# Worked problems in nanobody design against an AlpA family transcriptional regulator

The target is an AlpA family transcriptional regulator from unclassified Acidovorax, and the binder is a nanobody.

Target sequence: MIDSTQHTLPQYNDSSLLRASDIFSTPRRRGVLPIGKTTFYRWVDKGLVPKGKKISGTPLWPYAVIRQLAEHLPQ

Starting binder sequence: QVQLQESGGGLVEAGGSLRLSCLGSGLAFRIFDVGWFRQAPGKEREFVASIDPFGDTTNYADSVKGRFTISRDNAKNTVYLQMSSLKPEDTAVYYCAGRSLRRRTVWGQGTQVTVSS

Structure prediction before any mutation:
Amino acid sequence: MIDSTQHTLPQYNDSSLLRASDIFSTPRRRGVLPIGKTTFYRWVDKGLVPKGKKISGTPLWPYAVIRQLAEHLPQ
Amino acid sequence: QVQLQESGGGLVEAGGSLRLSCLGSGLAFRIFDVGWFRQAPGKEREFVASIDPFGDTTNYADSVKGRFTISRDNAKNTVYLQMSSLKPEDTAVYYCAGRSLRRRTVWGQGTQVTVSS
């Protein structure tokens, strides 16, 4: 396993389904949004981010939805 | 692009109430700080109220504090201004404005509120 404090985001298309860990960022791993885990889940709880759709018990988000938010956040 | 549409304005007697709505387009509206501003004829546009994305922080101009309440419903992509105890001096065009951290301010077209004595 390669451990990195910085990595480039995968190339997603609008139909890609993302896990929460693909979306929020940590000091060691850049997600699609420049916000941490706690903030991401607070945003979901407050309705700023729609709830993920569970597939086999895992909540997933379409990239197209997350990209709309990313466009309006600081990088 | 986020666009804003105000509604709910009209004519009301002094002491009455109105609720203004600001409908935002697009999901990104939910992460905007949103404010209400108003402009009476011959006067500069002035701040009325604002609300953060979470609804946790609200601010009010002194002239409306205790009479107006700002709120938001992110499921409906809408910010509200509940106005009560209206006075003739509240007569103005009311504008909704939204701002994210990376974008300039977006304004709606305005809705007229007229308070008769």

Everything below is computed, not measured: the structures are modelled, and the outcomes are predictions of binding taken from how a model scores the interface. Residues are numbered sequentially along each chain.

## 1. Position 27

Problem: The incumbent, meaning the best design so far, is the starting binder. In its CDR1, L27 becomes phenylalanine (L27F), exchanging a branched nonpolar side chain for a larger aromatic one. Does the modelled interface gain or lose?

Solution: The variant scores below the incumbent, so L27 stays. In the incumbent, L27 rests against target residues P50 and V65. The model cannot place F27 with confidence, so its new contacts are unknown. One inference is that the bulkier ring fits poorly beside these two nonpolar residues.

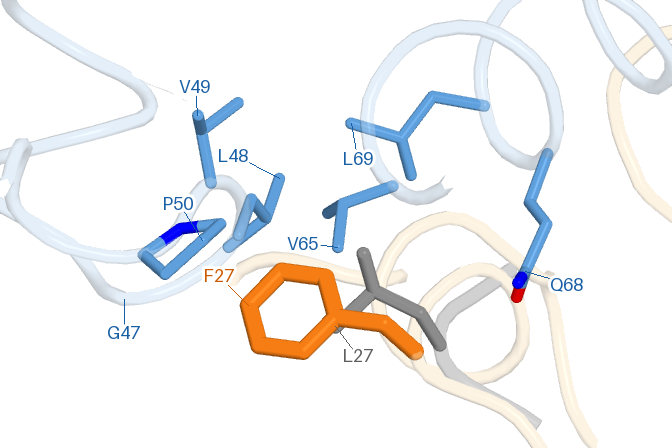
Close-up of binder replacement L27F near target residues P50, V65, Q68 and L69, with the old side chain gray, the new one orange and the target blue. In every panel, a dashed line is a polar contact in that particular model; the text counts only contacts that most of the models share.

## 2. Positions 56, 100 and 102

Problem: Three replacements arrive together, D56N+S100R+R102N. The first is in CDR2 and removes a negative charge; the other two are in CDR3, where one arginine appears and another disappears. What happens to the score?

Solution: The variant is predicted to impair binding, and the incumbent is kept. Before the change, D56 forms a salt bridge with target R42, S100 makes only slight contact with target H72, and R102 lies against H72, L73 and P74 while its side chain hydrogen-bonds to the backbone of L73. None of the three new residues has a reliable modelled position. Losing the charge pairing with R42 may contribute, but the replacements came as a set and no single one can be blamed.

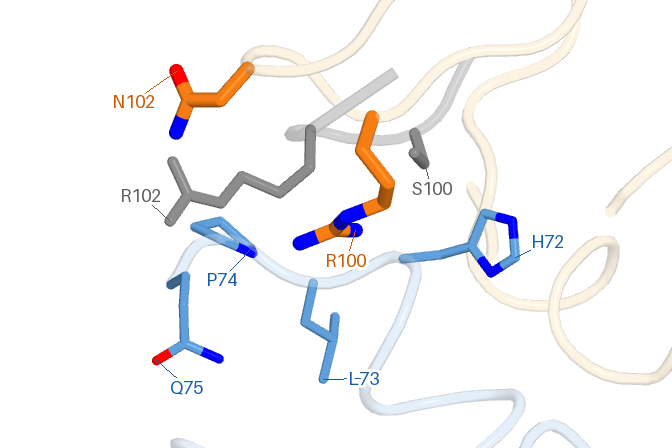
Close-up of binder replacements S100R and R102N near target residues H72, L73, P74 and Q75.

## 3. Position 102

Problem: Now R102 in CDR3 changes alone, to tyrosine (R102Y). The side chain keeps a polar end but gains an aromatic ring and loses its positive charge. Is that a fair exchange?

Solution: By the model's account it is not: the variant scores below the incumbent, and R102 remains. The arginine's contacts with H72, L73 and P74, and its hydrogen bond to the backbone of L73, are what is at stake. The pose of Y102 is too uncertain to show what replaces them. A plausible reading is that a rigid ring cannot stand in for a long, flexible, charged chain here.

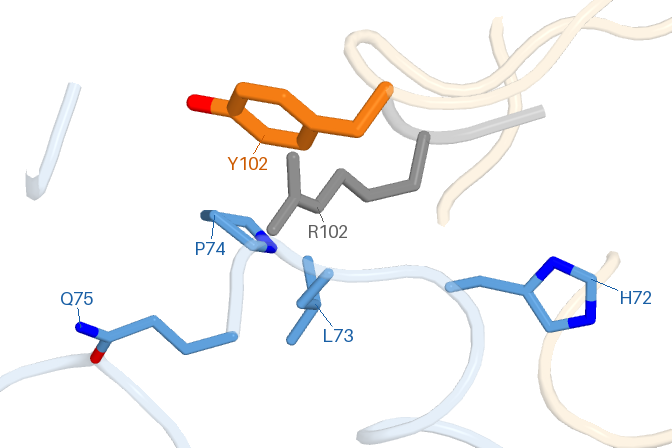
Close-up of binder replacement R102Y near target residues H72, L73, P74 and Q75.

## 4. Position 100

Problem: S100, also in CDR3, becomes aspartate (S100D). A small neutral side chain gives way to a slightly larger one with a negative charge. How does the interface respond?

Solution: It improves greatly in the model, and the variant becomes the new incumbent. S100 hardly touches H72, whereas D100 both hydrogen-bonds to H72 and lies against it. Nearby, L101 gains a backbone-to-backbone hydrogen bond with H72, and the side chain of R104 gains one to the backbone of E71. The likely reason is that an acidic side chain suits a histidine neighbor better than a small neutral one does.

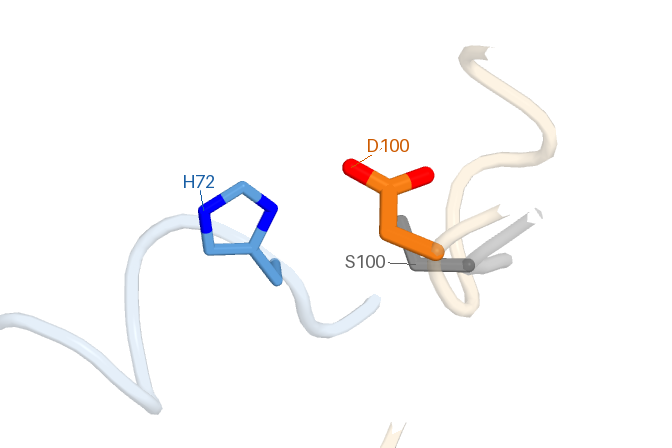
Close-up of binder replacement S100D near target residue H72.

## 5. Position 32

Problem: With D100 in place, F32 in CDR1 becomes tyrosine (F32Y). The ring is kept and a hydroxyl group is added. Does the extra polar group help?

Solution: The variant scores far below the incumbent, and F32 is retained. This is surprising from the contacts alone, because F32 packs against H72 and Y32 does the same while adding a hydrogen bond to it. The one listed loss is elsewhere: I31 no longer touches target L69. The contacts do not account for so large a drop, though the added polar group may be unwelcome at this spot.

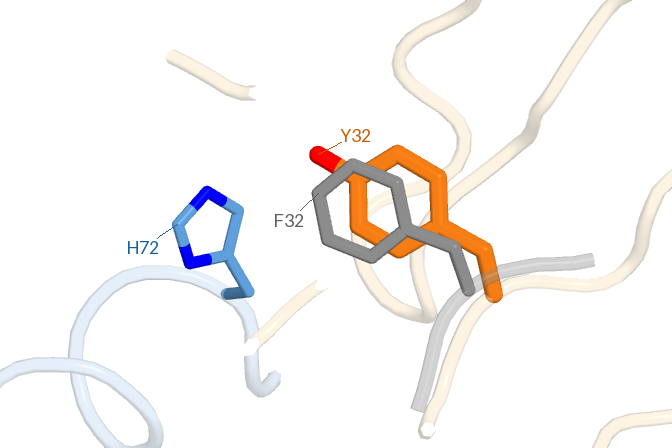
Close-up of binder replacement F32Y near target residue H72.

## 6. Position 32 again

Problem: F32 becomes leucine instead (F32L). The side chain stays nonpolar, but it is smaller and has no aromatic ring. Is being nonpolar enough?

Solution: Apparently not, since the modelled interface deteriorates badly and the incumbent stands. F32's contact with H72 disappears, and L32 finds no lasting partner on the target. P53 in CDR2 also loses its contact with target L48. The inference is that leucine is too small, or too unlike a flat ring, to fill the place beside H72.

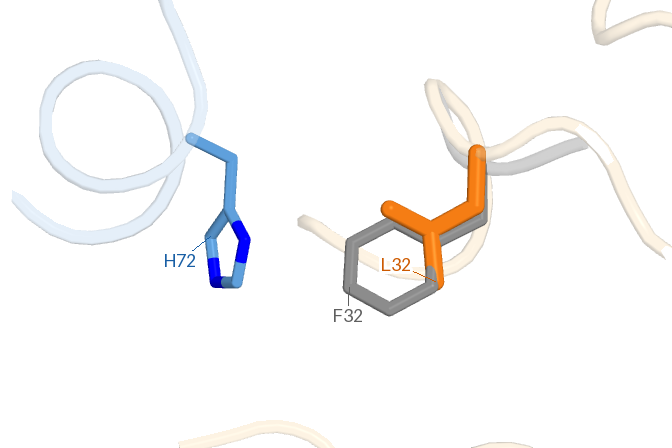
Close-up of binder replacement F32L near target residue H72.

## 7. Position 102, keeping polarity

Problem: R102 becomes glutamine (R102Q), which is still polar and fairly long but carries no charge. Can it do the arginine's work?

Solution: Not fully: the variant is predicted to impair binding, and R102 stays. In the incumbent, the R102 side chain hydrogen-bonds to the backbone of E71 and packs against H72 and L73. Q102 keeps the bond to E71, adds one to the backbone of L73 and still touches L73, but it no longer packs against H72. The shorter, uncharged side chain probably covers the histidine less well.

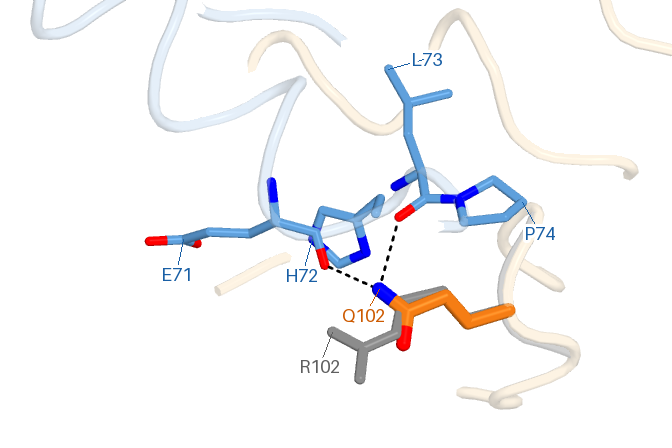
Close-up of binder replacement R102Q near target residues E71, H72, L73 and P74.

## 8. Positions 27, 30 and 102

Problem: Three replacements come together, L27F+R30M+R102I. Two lie in CDR1 and one in CDR3, and two arginines give way to nonpolar side chains. What does the model predict?

Solution: Binding is predicted to be far weaker, and the incumbent is unchanged. Its L27 touches P50 and L69 and makes a backbone hydrogen bond to Q68; its R30 packs on L48, with a side-chain hydrogen bond to the backbone of G47; its R102 makes the E71, H72 and L73 contacts already described. The model settles on no dependable position for any of the new residues. Losing two polar, charged side chains may matter, but the three effects cannot be separated.

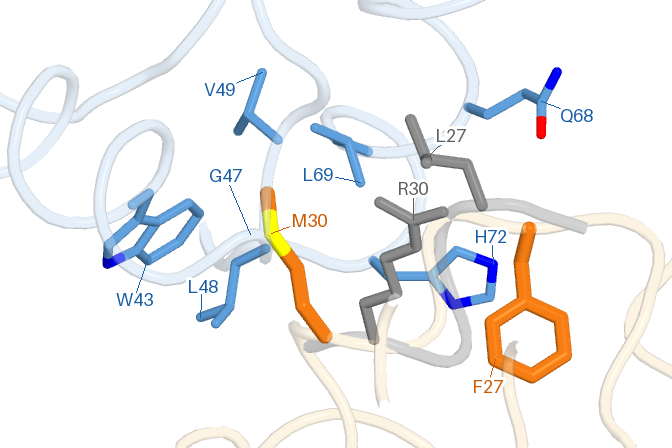
Close-up of binder replacements L27F and R30M, with the variant laid onto the earlier design's pose, near target residues G47, L48, Q68 and L69.

## 9. Position 102, keeping bulk

Problem: R102 becomes leucine (R102L). This reverses the glutamine test, because nonpolar bulk remains while polarity goes. Which way does the score move?

Solution: It moves down, so the variant scores below the incumbent and R102 is kept. L102 still packs against H72 and L73, and it reaches P74 as well. What it lacks is the hydrogen bond to the backbone of E71, which a purely hydrocarbon side chain cannot make. That missing bond is the likeliest reason for the loss.

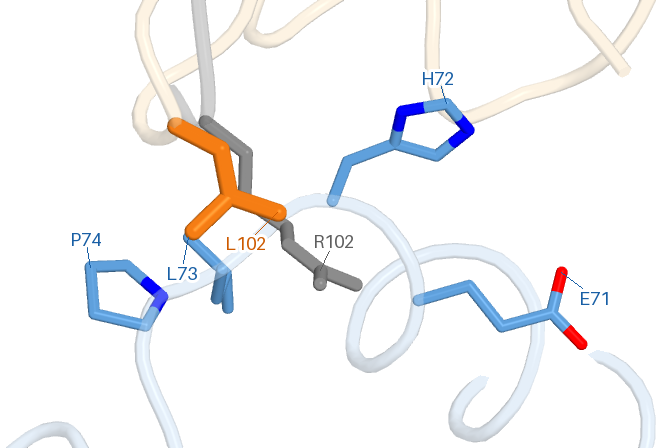
Close-up of binder replacement R102L near target residues E71, H72, L73 and P74.

## 10. Positions 27, 33 and 54

Problem: Three replacements arrive at once, L27P+D33T+F54Y. The first two are in CDR1, and the third adds a hydroxyl group to an aromatic ring in CDR2. Is the combination an improvement?

Solution: Yes, the variant scores above the incumbent and takes its place. Y54 keeps F54's packing on R42, W43, K46 and L48 and adds a hydrogen bond to W43. P27 trades contacts with P50 and L69, and a backbone hydrogen bond to Q68, for packing on V65 and Q68. Position 33 has no lasting contact before or after, while A28 newly touches L69. There are losses too: R30's bond to the backbone of G47 and D56's salt bridge with R42. The tyrosine's added polar contact may help, but nothing here isolates it.

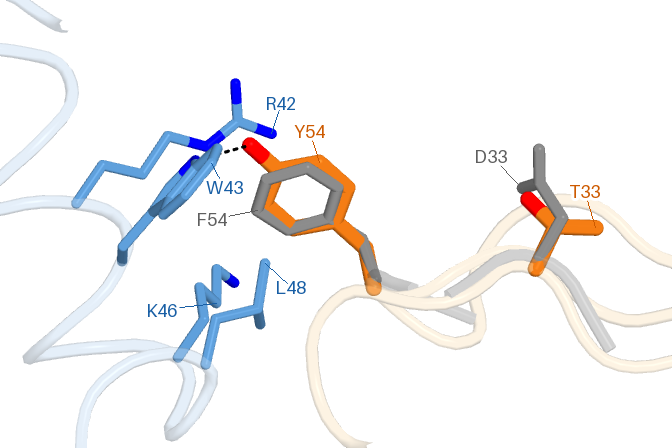
Close-up of binder replacements F54Y and D33T near target residues R42, W43, K46 and L48.

## 11. Position 102, without a side chain

Problem: In the new incumbent, which carries P27, T33, Y54 and D100, R102 becomes glycine (R102G). How much depends on the side chain?

Solution: A great deal, it seems: the variant scores far below the incumbent, and R102 stays. The arginine's bond to the backbone of E71 and its packing on H72, L73 and P74 all vanish. G102 offers only a backbone-to-backbone hydrogen bond with H72. R104 also loses its hydrogen bond to H72, while V2 in the framework gains contact with that residue. Having no side chain to cover the target is the simplest explanation.

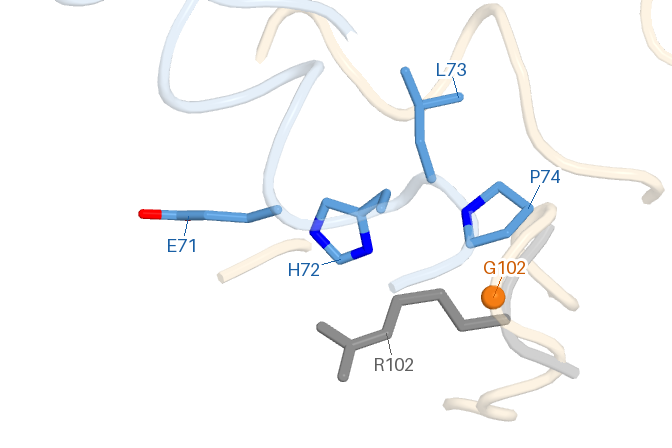
Close-up of binder replacement R102G near target residues E71, H72, L73 and P74.

## 12. Position 32, smaller still

Problem: F32 in CDR1 becomes valine (F32V), a compact, branched nonpolar side chain. Will it hold the place of the ring?

Solution: The model says no, with a large drop in score, and F32 is kept. F32 packs against H72 in the incumbent, while V32 has no pose firm enough to interpret. Valine is much smaller than phenylalanine and not aromatic, so it probably leaves the histidine poorly covered.

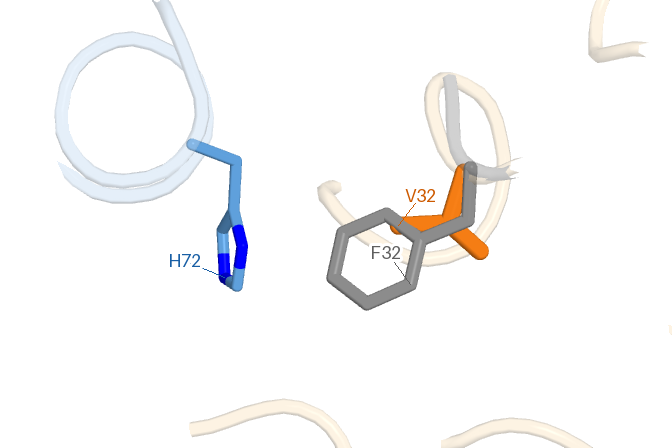
Close-up of binder replacement F32V near target residue H72.

## 13. Position 104

Problem: R104, near the end of CDR3, becomes alanine (R104A), which removes nearly all of a long charged side chain. Does the interface notice?

Solution: It does, and the modelled interface deteriorates, leaving the incumbent in place. R104 hydrogen-bonds to the backbone of E71 and also to H72. A104 has no lasting contact with the target. The loss plausibly follows from those missing bonds, since alanine's side chain can form none.

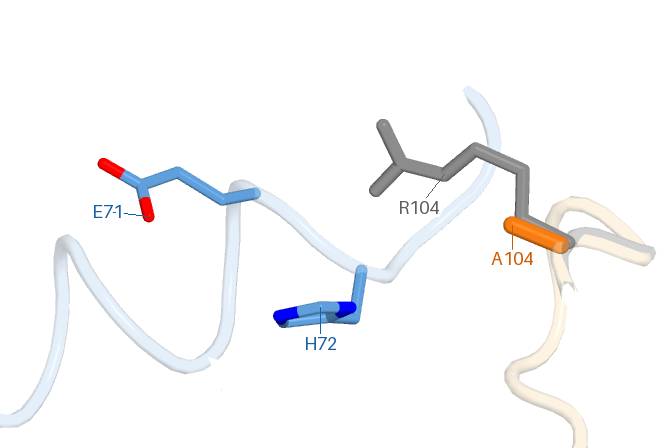
Close-up of binder replacement R104A near target residues E71 and H72.

## 14. Tyrosine at 102, revisited

Problem: R102Y returns, now in a different incumbent. Could the altered surroundings make room for the ring?

Solution: The variant is predicted to impair binding severely, and R102 remains. In this incumbent the arginine bonds to the backbone of E71 and packs on H72, L73 and P74. Y102 again lacks a pose that can be trusted, so its contacts cannot be compared. As before, the inference is that a ring is a poor substitute for a flexible charged chain.

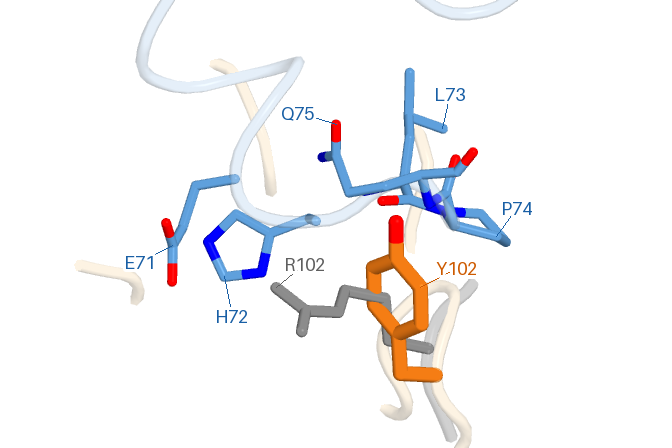
Close-up of binder replacement R102Y, with the variant laid onto the earlier design's pose, near target residues E71, H72, L73 and P74.

## 15. Position 102, small and polar

Problem: R102 becomes serine (R102S), which can still hydrogen-bond but is very short. Is a polar group sufficient by itself?

Solution: The score falls far below the incumbent's, and R102 is kept. S102 manages one side-chain hydrogen bond, to the backbone of L73, but the bond to E71 and all the packing are gone. R104 loses its hydrogen bond to H72 as well. Serine is probably just too short to span this stretch of the target.

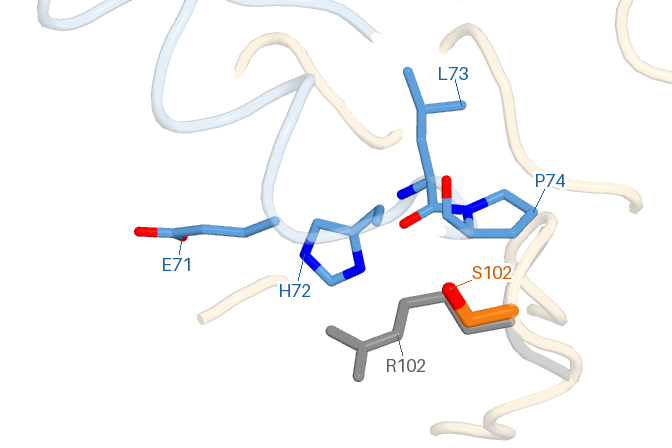
Close-up of binder replacement R102S near target residues E71, H72, L73 and P74.

## 16. Positions 30, 32 and 102

Problem: The next variant combines R30Y+F32Q+R102V, two replacements in CDR1 and one in CDR3. The ring at 32 becomes polar, and both arginines lose their charge. What follows?

Solution: The modelled interface deteriorates greatly, and the incumbent holds. There, R30 packs on L48 and P50, F32 on H72, and R102 keeps its E71 bond and its packing. None of the new side chains is placed with confidence. Removing the ring and the charged chain beside H72 together may be costly, but the share of each replacement is unknown.

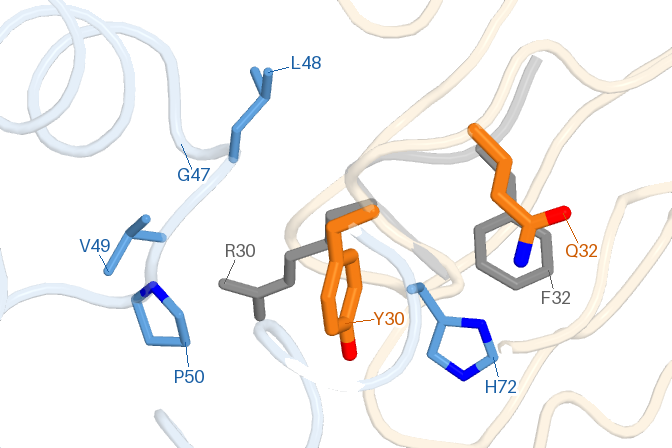
Close-up of binder replacements R30Y and F32Q, with the variant laid onto the earlier design's pose, near target residues G47, L48, P50 and H72.

## 17. Position 101

Problem: L101 in CDR3 becomes methionine (L101M), a nonpolar side chain that is longer and unbranched. Does it matter?

Solution: It does, and favorably: the variant scores above the incumbent and replaces it. M101 keeps the packing on W43 and L73 and the backbone-to-backbone hydrogen bond with H72, though it gives up contact with P74. Framework residue N74 gains contact with target G47. These small shifts do not clearly explain the gain; methionine's flexibility may let it settle better among nonpolar neighbors.

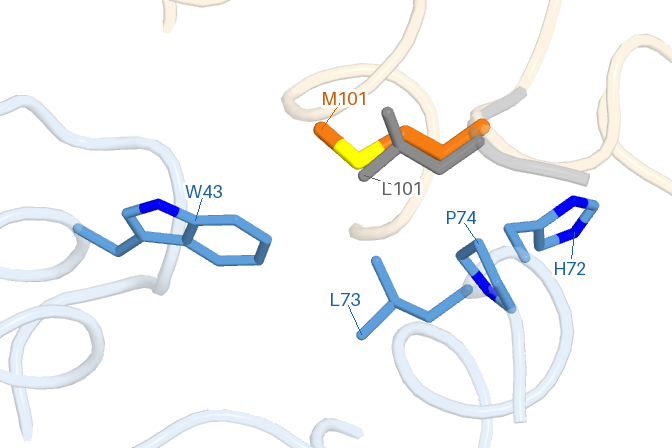
Close-up of binder replacement L101M near target residues W43, H72, L73 and P74.

## 18. Position 27 once more

Problem: P27 in CDR1 becomes serine (P27S), exchanging a compact nonpolar residue for a small polar one. Is the proline doing anything useful?

Solution: The prediction suggests so, because the variant scores far below the incumbent and P27 stays. P27 packs on V65 and Q68. S27 lies near L48, P50, V65, Q68 and L69 but makes only faint contact with any of them. A small polar side chain probably gains little from such a largely nonpolar surface.

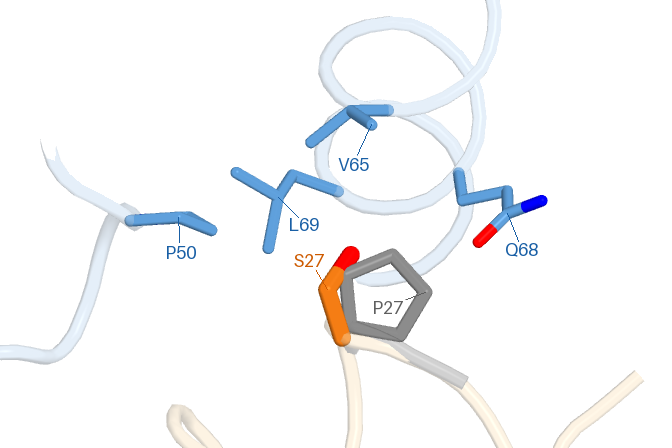
Close-up of binder replacement P27S near target residues P50, V65, Q68 and L69.

## The resulting design

The best design overall is the incumbent from problem 17. It differs from the starting binder by L27P+D33T+F54Y+S100D+L101M and is predicted to bind far better.

Final binder sequence: QVQLQESGGGLVEAGGSLRLSCLGSGPAFRIFTVGWFRQAPGKEREFVASIDPYGDTTNYADSVKGRFTISRDNAKNTVYLQMSSLKPEDTAVYYCAGRDMRRRTVWGQGTQVTVSS

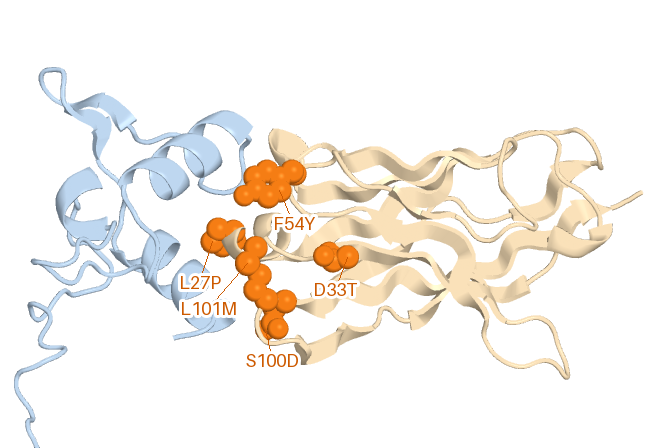
The whole final complex, with the target pale blue, the binder pale orange and the side chains that differ from the start shown as orange spheres.

## What this target wants from a binder

The predictions center on target H72 and its neighbors E71 and L73. Position 102 favors arginine, which combines reach, packing and a hydrogen bond to the E71 backbone. Glutamine and leucine each keep part of that and score lower; tyrosine, serine and glycine also lose. Position 32 favors phenylalanine against H72. Leucine and valine fall far behind, and so does tyrosine, so an aromatic ring alone is not enough.

Position 100 favors aspartate over serine beside H72, the largest single gain seen. Position 104 favors an arginine that can hydrogen-bond, and alanine there costs binding in the model. Position 101 wants a nonpolar side chain facing W43 and L73, with methionine ahead of leucine.

Other lessons are less certain. Proline at 27 clearly outscores serine, but its advantage over leucine was seen only alongside D33T and F54Y. Tyrosine at 54 suits the mixed patch of R42, W43, K46 and L48, with the same reservation. D56's salt bridge with R42 looks dispensable, since it disappears in a variant that improves. R30 changed only in company, and I31, which packs on W43, L48, L69 and L73, was never replaced.

The predictions therefore favor keeping F32, R102 and R104, placing an acid at 100, and avoiding short or purely nonpolar side chains at 102, small ones at 32, and serine at 27.